# A minibinder against 7,8-dihydroneopterin aldolase

The binder covers a patch of 7,8-dihydroneopterin aldolase from Flavobacteriales where a helix, strand residues and loops meet, mixing aliphatic side chains with glutamates and a tyrosine. All structures and binding effects described here are computed predictions, not laboratory measurements.

Target sequence: MTGHRIDVLGQRFYSNHGCLPEEAVIGQEYLVNVRIWVDLTPSAESDDLDQTVDYVDVHRICAREMAIRSKLVEHVAGRILKALRAELPLTNAIDRIEVEITKFAPPIGGDCDRIAVTLQG

Starting binder, 88 residues: GRRFLERIEEQLDEVVSVFREMRRGDPEKASMYLSMFYSFVRYKRRLLKRAREAGGPPEDEAYIRELERRLEEFERELEEFERELARQ

A model of the two together, with the target as the first chain:
Amino acid sequence: MTGHRIDVLGQRFYSNHGCLPEEAVIGQEYLVNVRIWVDLTPSAESDDLDQTVDYVDVHRICAREMAIRSKLVEHVAGRILKALRAELPLTNAIDRIEVEITKFAPPIGGDCDRIAVTLQG
Amino acid sequence: GRRFLERIEEQLDEVVSVFREMRRGDPEKASMYLSMFYSFVRYKRRLLKRAREAGGPPEDEAYIRELERRLEEFERELEEFERELARQ
């Protein structure tokens, strides 16, 4: 693992995830951060788009999966992680992917700004 | 477009109905959801602002303003409920 990575941060979505039936109707804002560990030396030297991970593809995959309701935030995070591994070019060169999903203003009865779930694979 | 605005109206109708039923039947639960209801209002207001700024035919502009008015009315209803909770 080179320590090099591409971060796609602050992707905002309005989605209807959650276990409570009212959440399916009301919805909520979510934030998705994706971090992809991949050796960037080839693309840093060549300036060749084919030798890097295209963050437009990352966003497209995140948007697609966030539009499909899951009850658990980690379930949609798992779907994103799996889809990134399956669909990104250079997937064999990717050492690790981290998917962090933040749910704002969760309905938990207290003054809580957000919760977040992080999966790696 | 017009279909985008119709979808916002449908979602607003549903969310307002959910709030009113919850407030009546289980006000403690409605209180737990206040942040989600406010977030809904703020988000839809942002979508309508973007639609207004993008421009379009005059009939769509009138529809946007009506939806904005309805969001303001709902927000006042939420604020009124919040004030009731504070008095208890």
């Amino acid at each position: 693992m080179t320590g090099h990575r591409i971060d796609v941060l602050g992707q905002r979505f309005y989605s209807n995830h959650g276990c409570l039936p009212e959440e399916a109707v009301i919805g909520q804002e979510y934030l998705v951060n994706v971090r992809i560990w991949v050796d960037l030396t080839p693309s840093a030297e060549s300036d060749d788009l084919d030798q890097t991970v295209d963050y437009v593809d990352v966003h497209r995959i995140c948007a697609r999966e966030m539009a499909i309701r899951s009850k658990l935030v980690e379930h949609v995070a798992g779907r994103i992680l799996k889809a990134l591994r399956a669909e990104l070019p250079l997937t064999n060169a990717i050492d690790r992917i981290e998917v962090e999903i933040t749910k704002f203003a969760p309905p938990i009865g207290g003054d809580c700004d957000r919760i977040a779930v992080t999966l790696q694979g | 477009g017009r279909r985008f605005l119709e979808r916002i109206e449908e979602q607003l109708d549903e969310v307002v109905s959910v709030f009113r039923e919850m407030r009546r039947g289980d006000p403690e639960k409605a209180s737990m959801y206040l942040s989600m209801f406010y977030s809904f209002v703020r988000y839809k207001r942002r979508l309508l602002k973007r639609a207004r700024e993008a421009g379009g035919p005059p009939e769509d502009e009138a529809y946007i303003r009506e939806l904005e008015r309805r969001l303001e009315e709902f927000e006042r209803e939420l604020e009124e409920f919040e004030r009731e909770l504070a008095r208890q």

The binder's first helix lies against the target's helix, while its second runs across the whole patch. Each round makes substitutions in the baseline, the best binder so far.

## Round 1: E14Q

Binder E14, in helix 1, only grazes target V25. The prediction for E14Q is that binding stays about level. Glutamine makes the same marginal contact, suggesting that the charge matters little, and E14 stays.

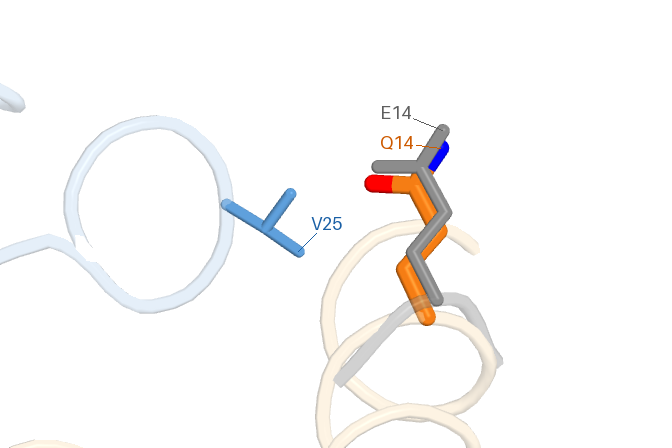
E14Q beside target V25, with the old side chain in gray, the new one in orange and target residues in blue. Only one of the repeated predictions is pictured each time, with dashes for its possible hydrogen bonds; the text follows the consensus of the predictions, so the two can differ.

## Round 2: Y43N

Binder Y43, in helix 2, rests against target Y14. In this binder, Y43N boosts predicted binding and enters the baseline. Asparagine still meets Y14, while binder M36 gains target Q28 and binder F40 gains target I26, although contacts with target L20 and A105 lapse. Removing the bulky ring may let the helix settle more comfortably.

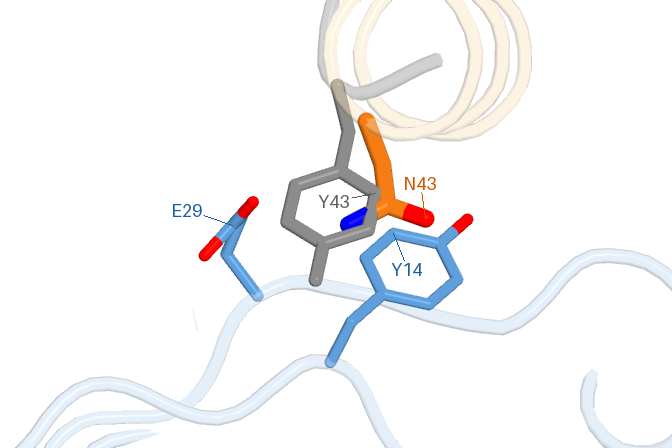
Y43N with target Y14 and E29.

## Round 3: V18L and Y33F

Binder V18, in helix 1, skims target E22 and V25. Binder Y33, in helix 2, lies against target E22, I26 and P107 and hydrogen-bonds to E22. The modelled interaction benefits, and both substitutions carry forward.

Leucine packs against target E22, V25 and I26, while phenylalanine gives up the hydrogen bond and adds target L20. Fuller nonpolar packing probably helps, though neither substitution can be credited alone.

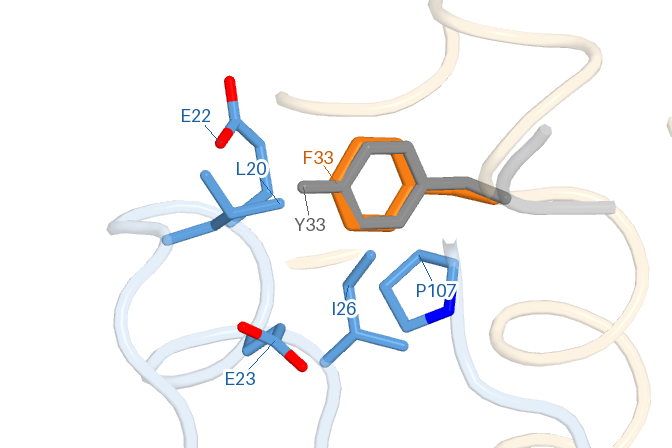
Y33F among target L20, E22, E23, I26 and P107.

## Round 4: F33Y and N43F

Binder F33 sits among target L20, E22, I26 and P107, and binder N43 touches target Y14. Predicted binding falls sharply, so the baseline stands. Tyrosine regains its bond to E22 and phenylalanine meets Y14, but binder F40 loses a backbone hydrogen bond to Y14. Given round 2, the ring at 43 is a plausible contributor.

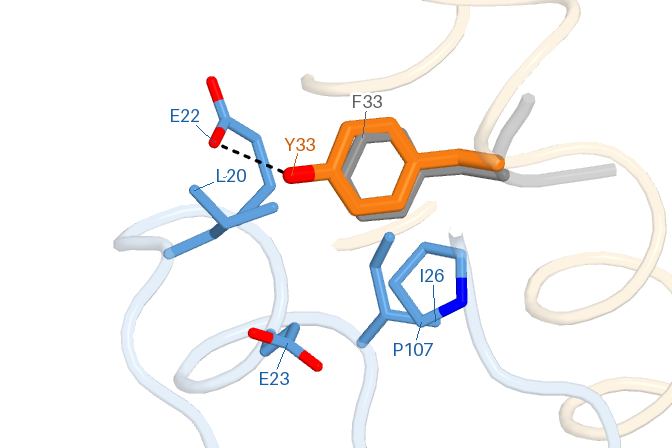
F33Y among target L20, E22, E23, I26 and P107.

## Round 5: E14K and A62E

Binder E14 brushes target V25, and binder A62, in helix 3, has no lasting target contact. Together, E14K and A62E hardly alter predicted binding, and neither is kept. Their contacts are unchanged, so both positions seem too peripheral for charge to count.

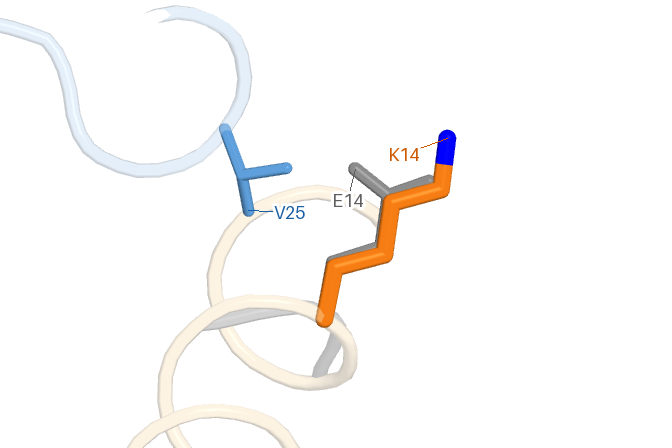
E14K beside target V25.

## Round 6: F40M and N43E

In helix 2, binder F40 contacts target I26 and makes the backbone bond to target Y14, which binder N43 also touches. The computed interaction is essentially unaffected, and the baseline holds. Methionine keeps the bond but leaves I26, glutamate stays against Y14, and binder R46 loses its salt bridge to target E29. Position 43 apparently accepts another polar residue.

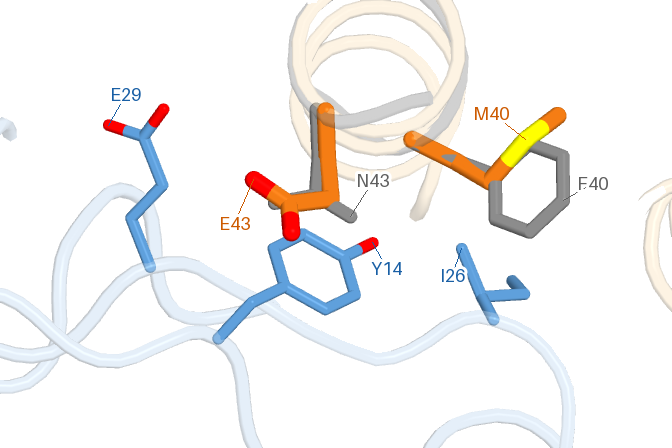
F40M and N43E with target Y14, I26 and E29.

## Round 7: S35N and F37M

Also in helix 2, binder S35 grazes target Q28 and A105, and binder F37 leans on target I26. Predicted binding is flat, and neither substitution is adopted. Both new residues repeat the old contacts, with methionine presumably supplying enough nonpolar surface to replace the ring.

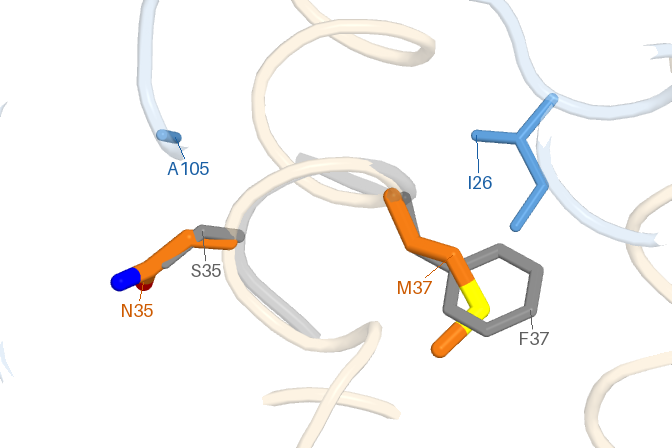
F37M and S35N with target I26 and A105.

## Round 8: M36I and R46E

Binder M36 reaches from helix 2 across target E23, I26, G27, Q28 and P107, while binder R46, further along, pairs with target E29. These substitutions reduce predicted binding and are dropped. Isoleucine retains only I26 and P107, and the salt bridge disappears. Lost packing or an acid placed near E29 could be responsible.

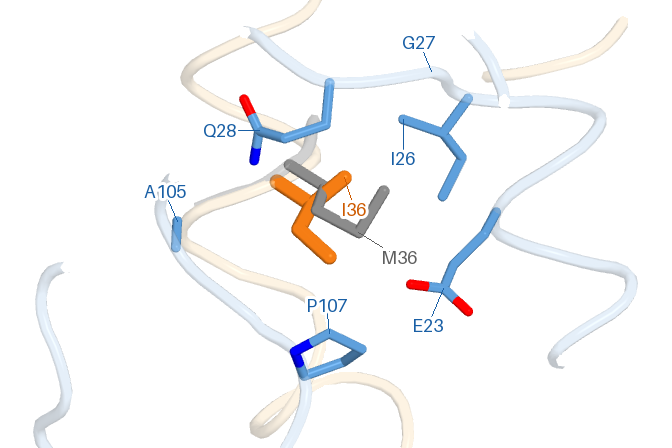
M36I with target E23, I26, G27, Q28, A105 and P107.

## Round 9: F33W and N43L

Binder F33 nestles between the target's helix and loops, and binder N43 meets target Y14. The modelled interaction suffers badly, leaving the baseline in place.

Tryptophan adds target E23 and leucine adds target E29, but binder F40 loses its backbone bond and binder R46 approaches the similarly charged target R12. Extra bulk at 33, lost polarity at 43, or both may displace the helix.

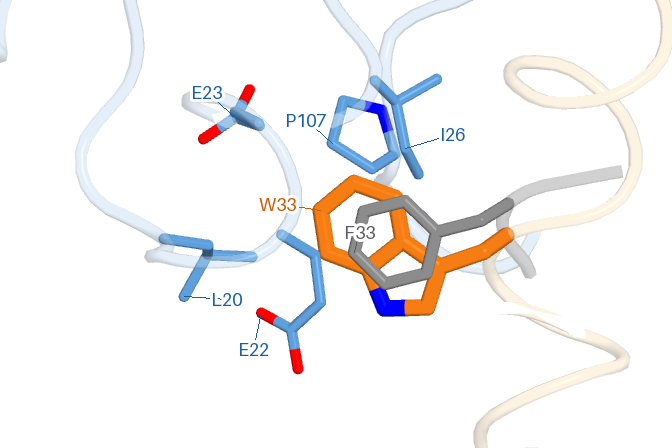
F33W among target L20, E22, E23, I26 and P107.

## Round 10: S35F and F40V

Binder S35 lightly touches target Q28 and A105, while binder F40 engages target Y14 and I26. The prediction is a steep drop in binding, so both are set aside. The new ring at 35 reaches target G110 and D111, while valine scarcely meets Y14 or I26 and loses the backbone bond. Binder V15 also leaves target V25, hinting that the binder shifts.

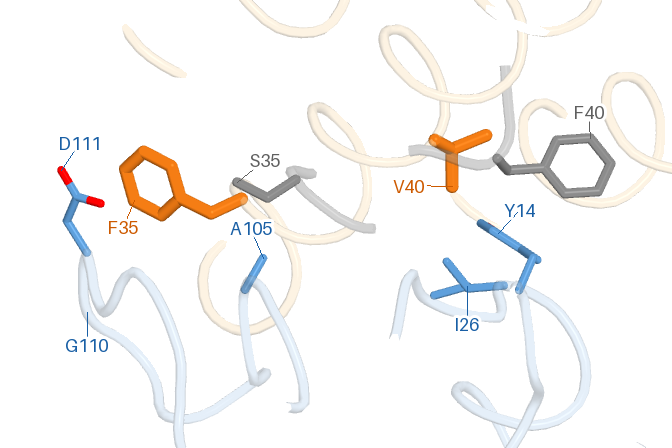
S35F and F40V with target Y14, I26, A105, G110 and D111.

## Round 11: S39V

Binder S39, in helix 2, hydrogen-bonds to target Q28. S39V does not appreciably alter expected binding, and serine stays. Valine lies against target E29, which gains a salt bridge from binder R42. These gains may offset losing the hydrogen bonds at binder positions 39 and 40.

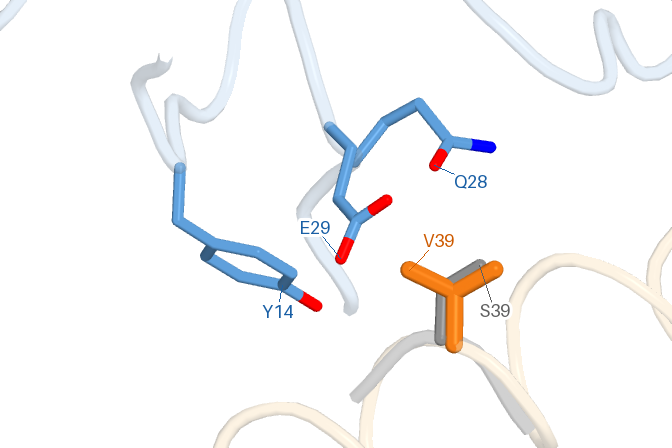
S39V with target Y14, Q28 and E29.

## Round 12: M32N and N43I

Binder M32, in helix 2, skims target P107 and G109, and binder N43 rests on target Y14. The predicted interaction suffers, and the baseline is retained. Asparagine settles on G109 and isoleucine adds target E29, but binder F40 loses its backbone bond. A hydrophobic residue at 43 is again suspect, though M32N may contribute.

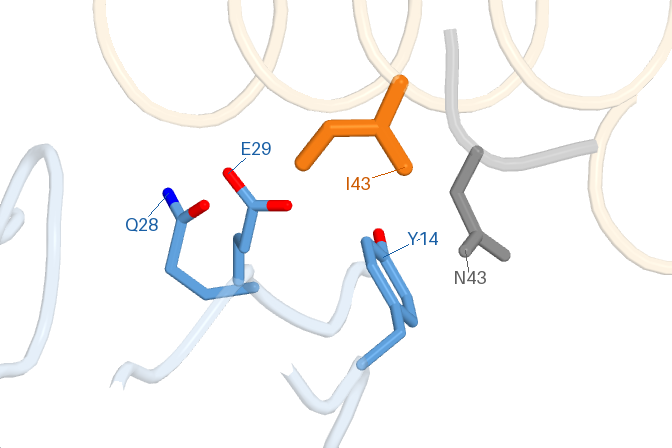
N43I with target Y14, Q28 and E29.

## Round 13: S35P and E61R

Binder S35 has only glancing contact with target Q28 and A105, and binder E61, in helix 3, has none that persists. Predicted binding goes up, and both substitutions join the baseline.

Proline and binder M36 now pack against A105. Binder S39 rests on Q28 and moves its hydrogen bond to the backbone of target E29, whose salt bridge with binder R46 lapses. Since R61 makes no steady contact, a closer fit around the proline is the likelier explanation, but it is not tested alone.

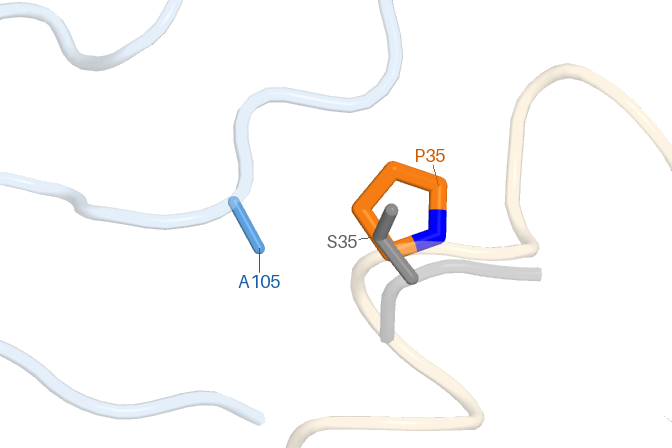
S35P beside target A105.

## Round 14: L18V and S39L

Binder L18 covers target E22, V25 and I26, and binder S39 engages target Q28 and E29. In this binder, the pair weakens predicted binding and is discarded. Valine no longer reaches I26, while leucine contacts target E29 and F104 without the hydrogen bond. Binder P35 also leaves target A105. Lost reach at 18 and crowding at 39 are both plausible causes.

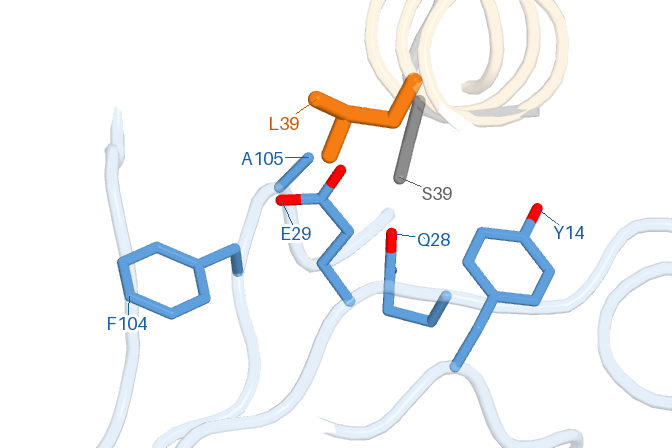
S39L with target Y14, Q28, E29, F104 and A105.

## Round 15: P35M and F40L

Binder P35 sits on target A105, and binder F40 makes its backbone bond to target Y14. The computed interaction suffers, so neither substitution is kept. Leucine preserves the bond and touches target I26, but methionine only grazes target Q28 and A105. Binder M36 and S39 lose their round 13 gains, which may explain the decline.

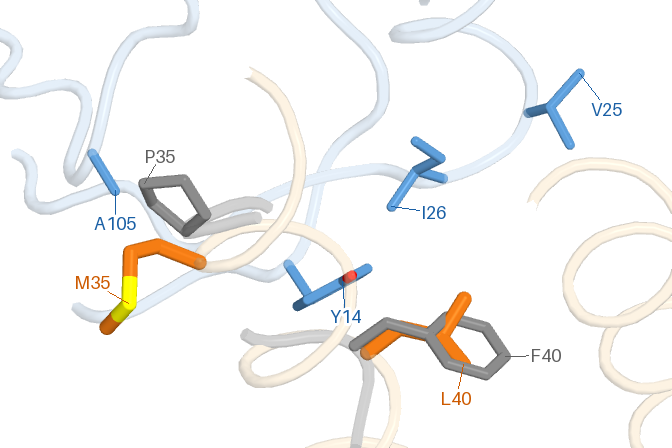
F40L and P35M with target Y14, V25, I26 and A105.

## Round 16: M36V

Binder M36 spreads from the target's helix to target A105 and P107. The call for M36V is roughly unchanged predicted binding, and methionine stays. Valine touches only target I26 and P107, while binder K29 and M32 add packing on target E22 and P107, respectively. The contacts do not readily explain why so much lost packing is tolerated.

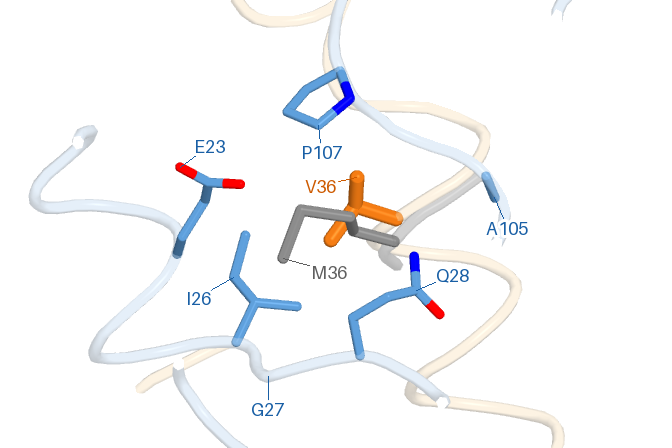
M36V with target E23, I26, G27, Q28, A105 and P107.

## Round 17: F40I

Binder F40 contributes the backbone bond to target Y14. F40I reduces predicted binding and is not adopted. Isoleucine contacts target Y14 and I26, but that bond disappears, as does the one from binder S39 to target E29. Branching close to the backbone may disturb how the helix sits, consistent with valine in round 10.

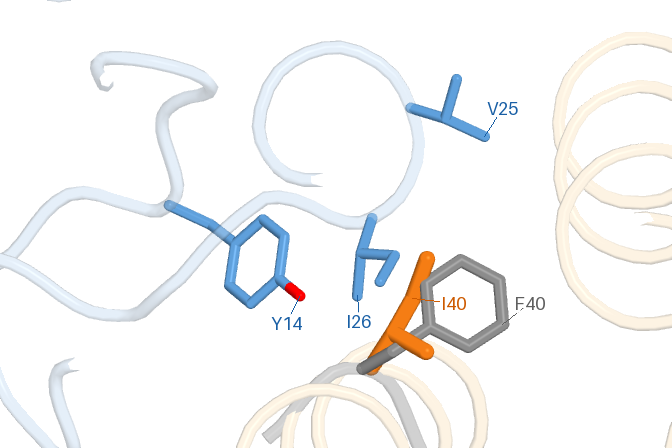
F40I with target Y14, V25 and I26.

## The resulting design

The best design is that of round 13, carrying V18L, Y33F, S35P, Y43N and E61R. It is predicted to bind far better than the start, with a confidently modelled interface.

Final binder: GRRFLERIEEQLDEVVSLFREMRRGDPEKASMFLPMFYSFVRNKRRLLKRAREAGGPPEDRAYIRELERRLEEFERELEEFERELARQ

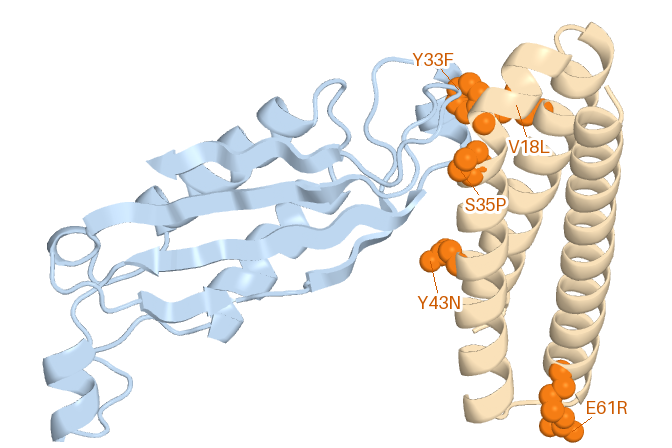
The final complex, with the target in pale blue, the binder in pale orange and side chains that differ from the start as orange spheres.

## What this target wants

The predictions favor a nonpolar binder face over target V25, I26 and P107, built from binder V15, L18, F33, M36 and F37, with binder K29 pairing with target E22 alongside. Leucine at 18 and phenylalanine at 33 are supported as a pair. Position 36 tolerates valine, and 37 appears to accept methionine.

Toward the target's loop and strands, the favored binder has proline at 35, a small residue at 39, phenylalanine or perhaps methionine at 40, and a polar, nonaromatic residue at 43, where asparagine has the clearest evidence. Charge at binder position 14 seems unimportant, and the salt bridge from binder R46 appears dispensable.

The predictions argue most directly against isoleucine at 40 and tyrosine at 43. Paired substitutions also cast doubt on tryptophan at 33, large hydrophobic residues at 35, 39 or 43, valine or leucine at 40, and glutamate at 46.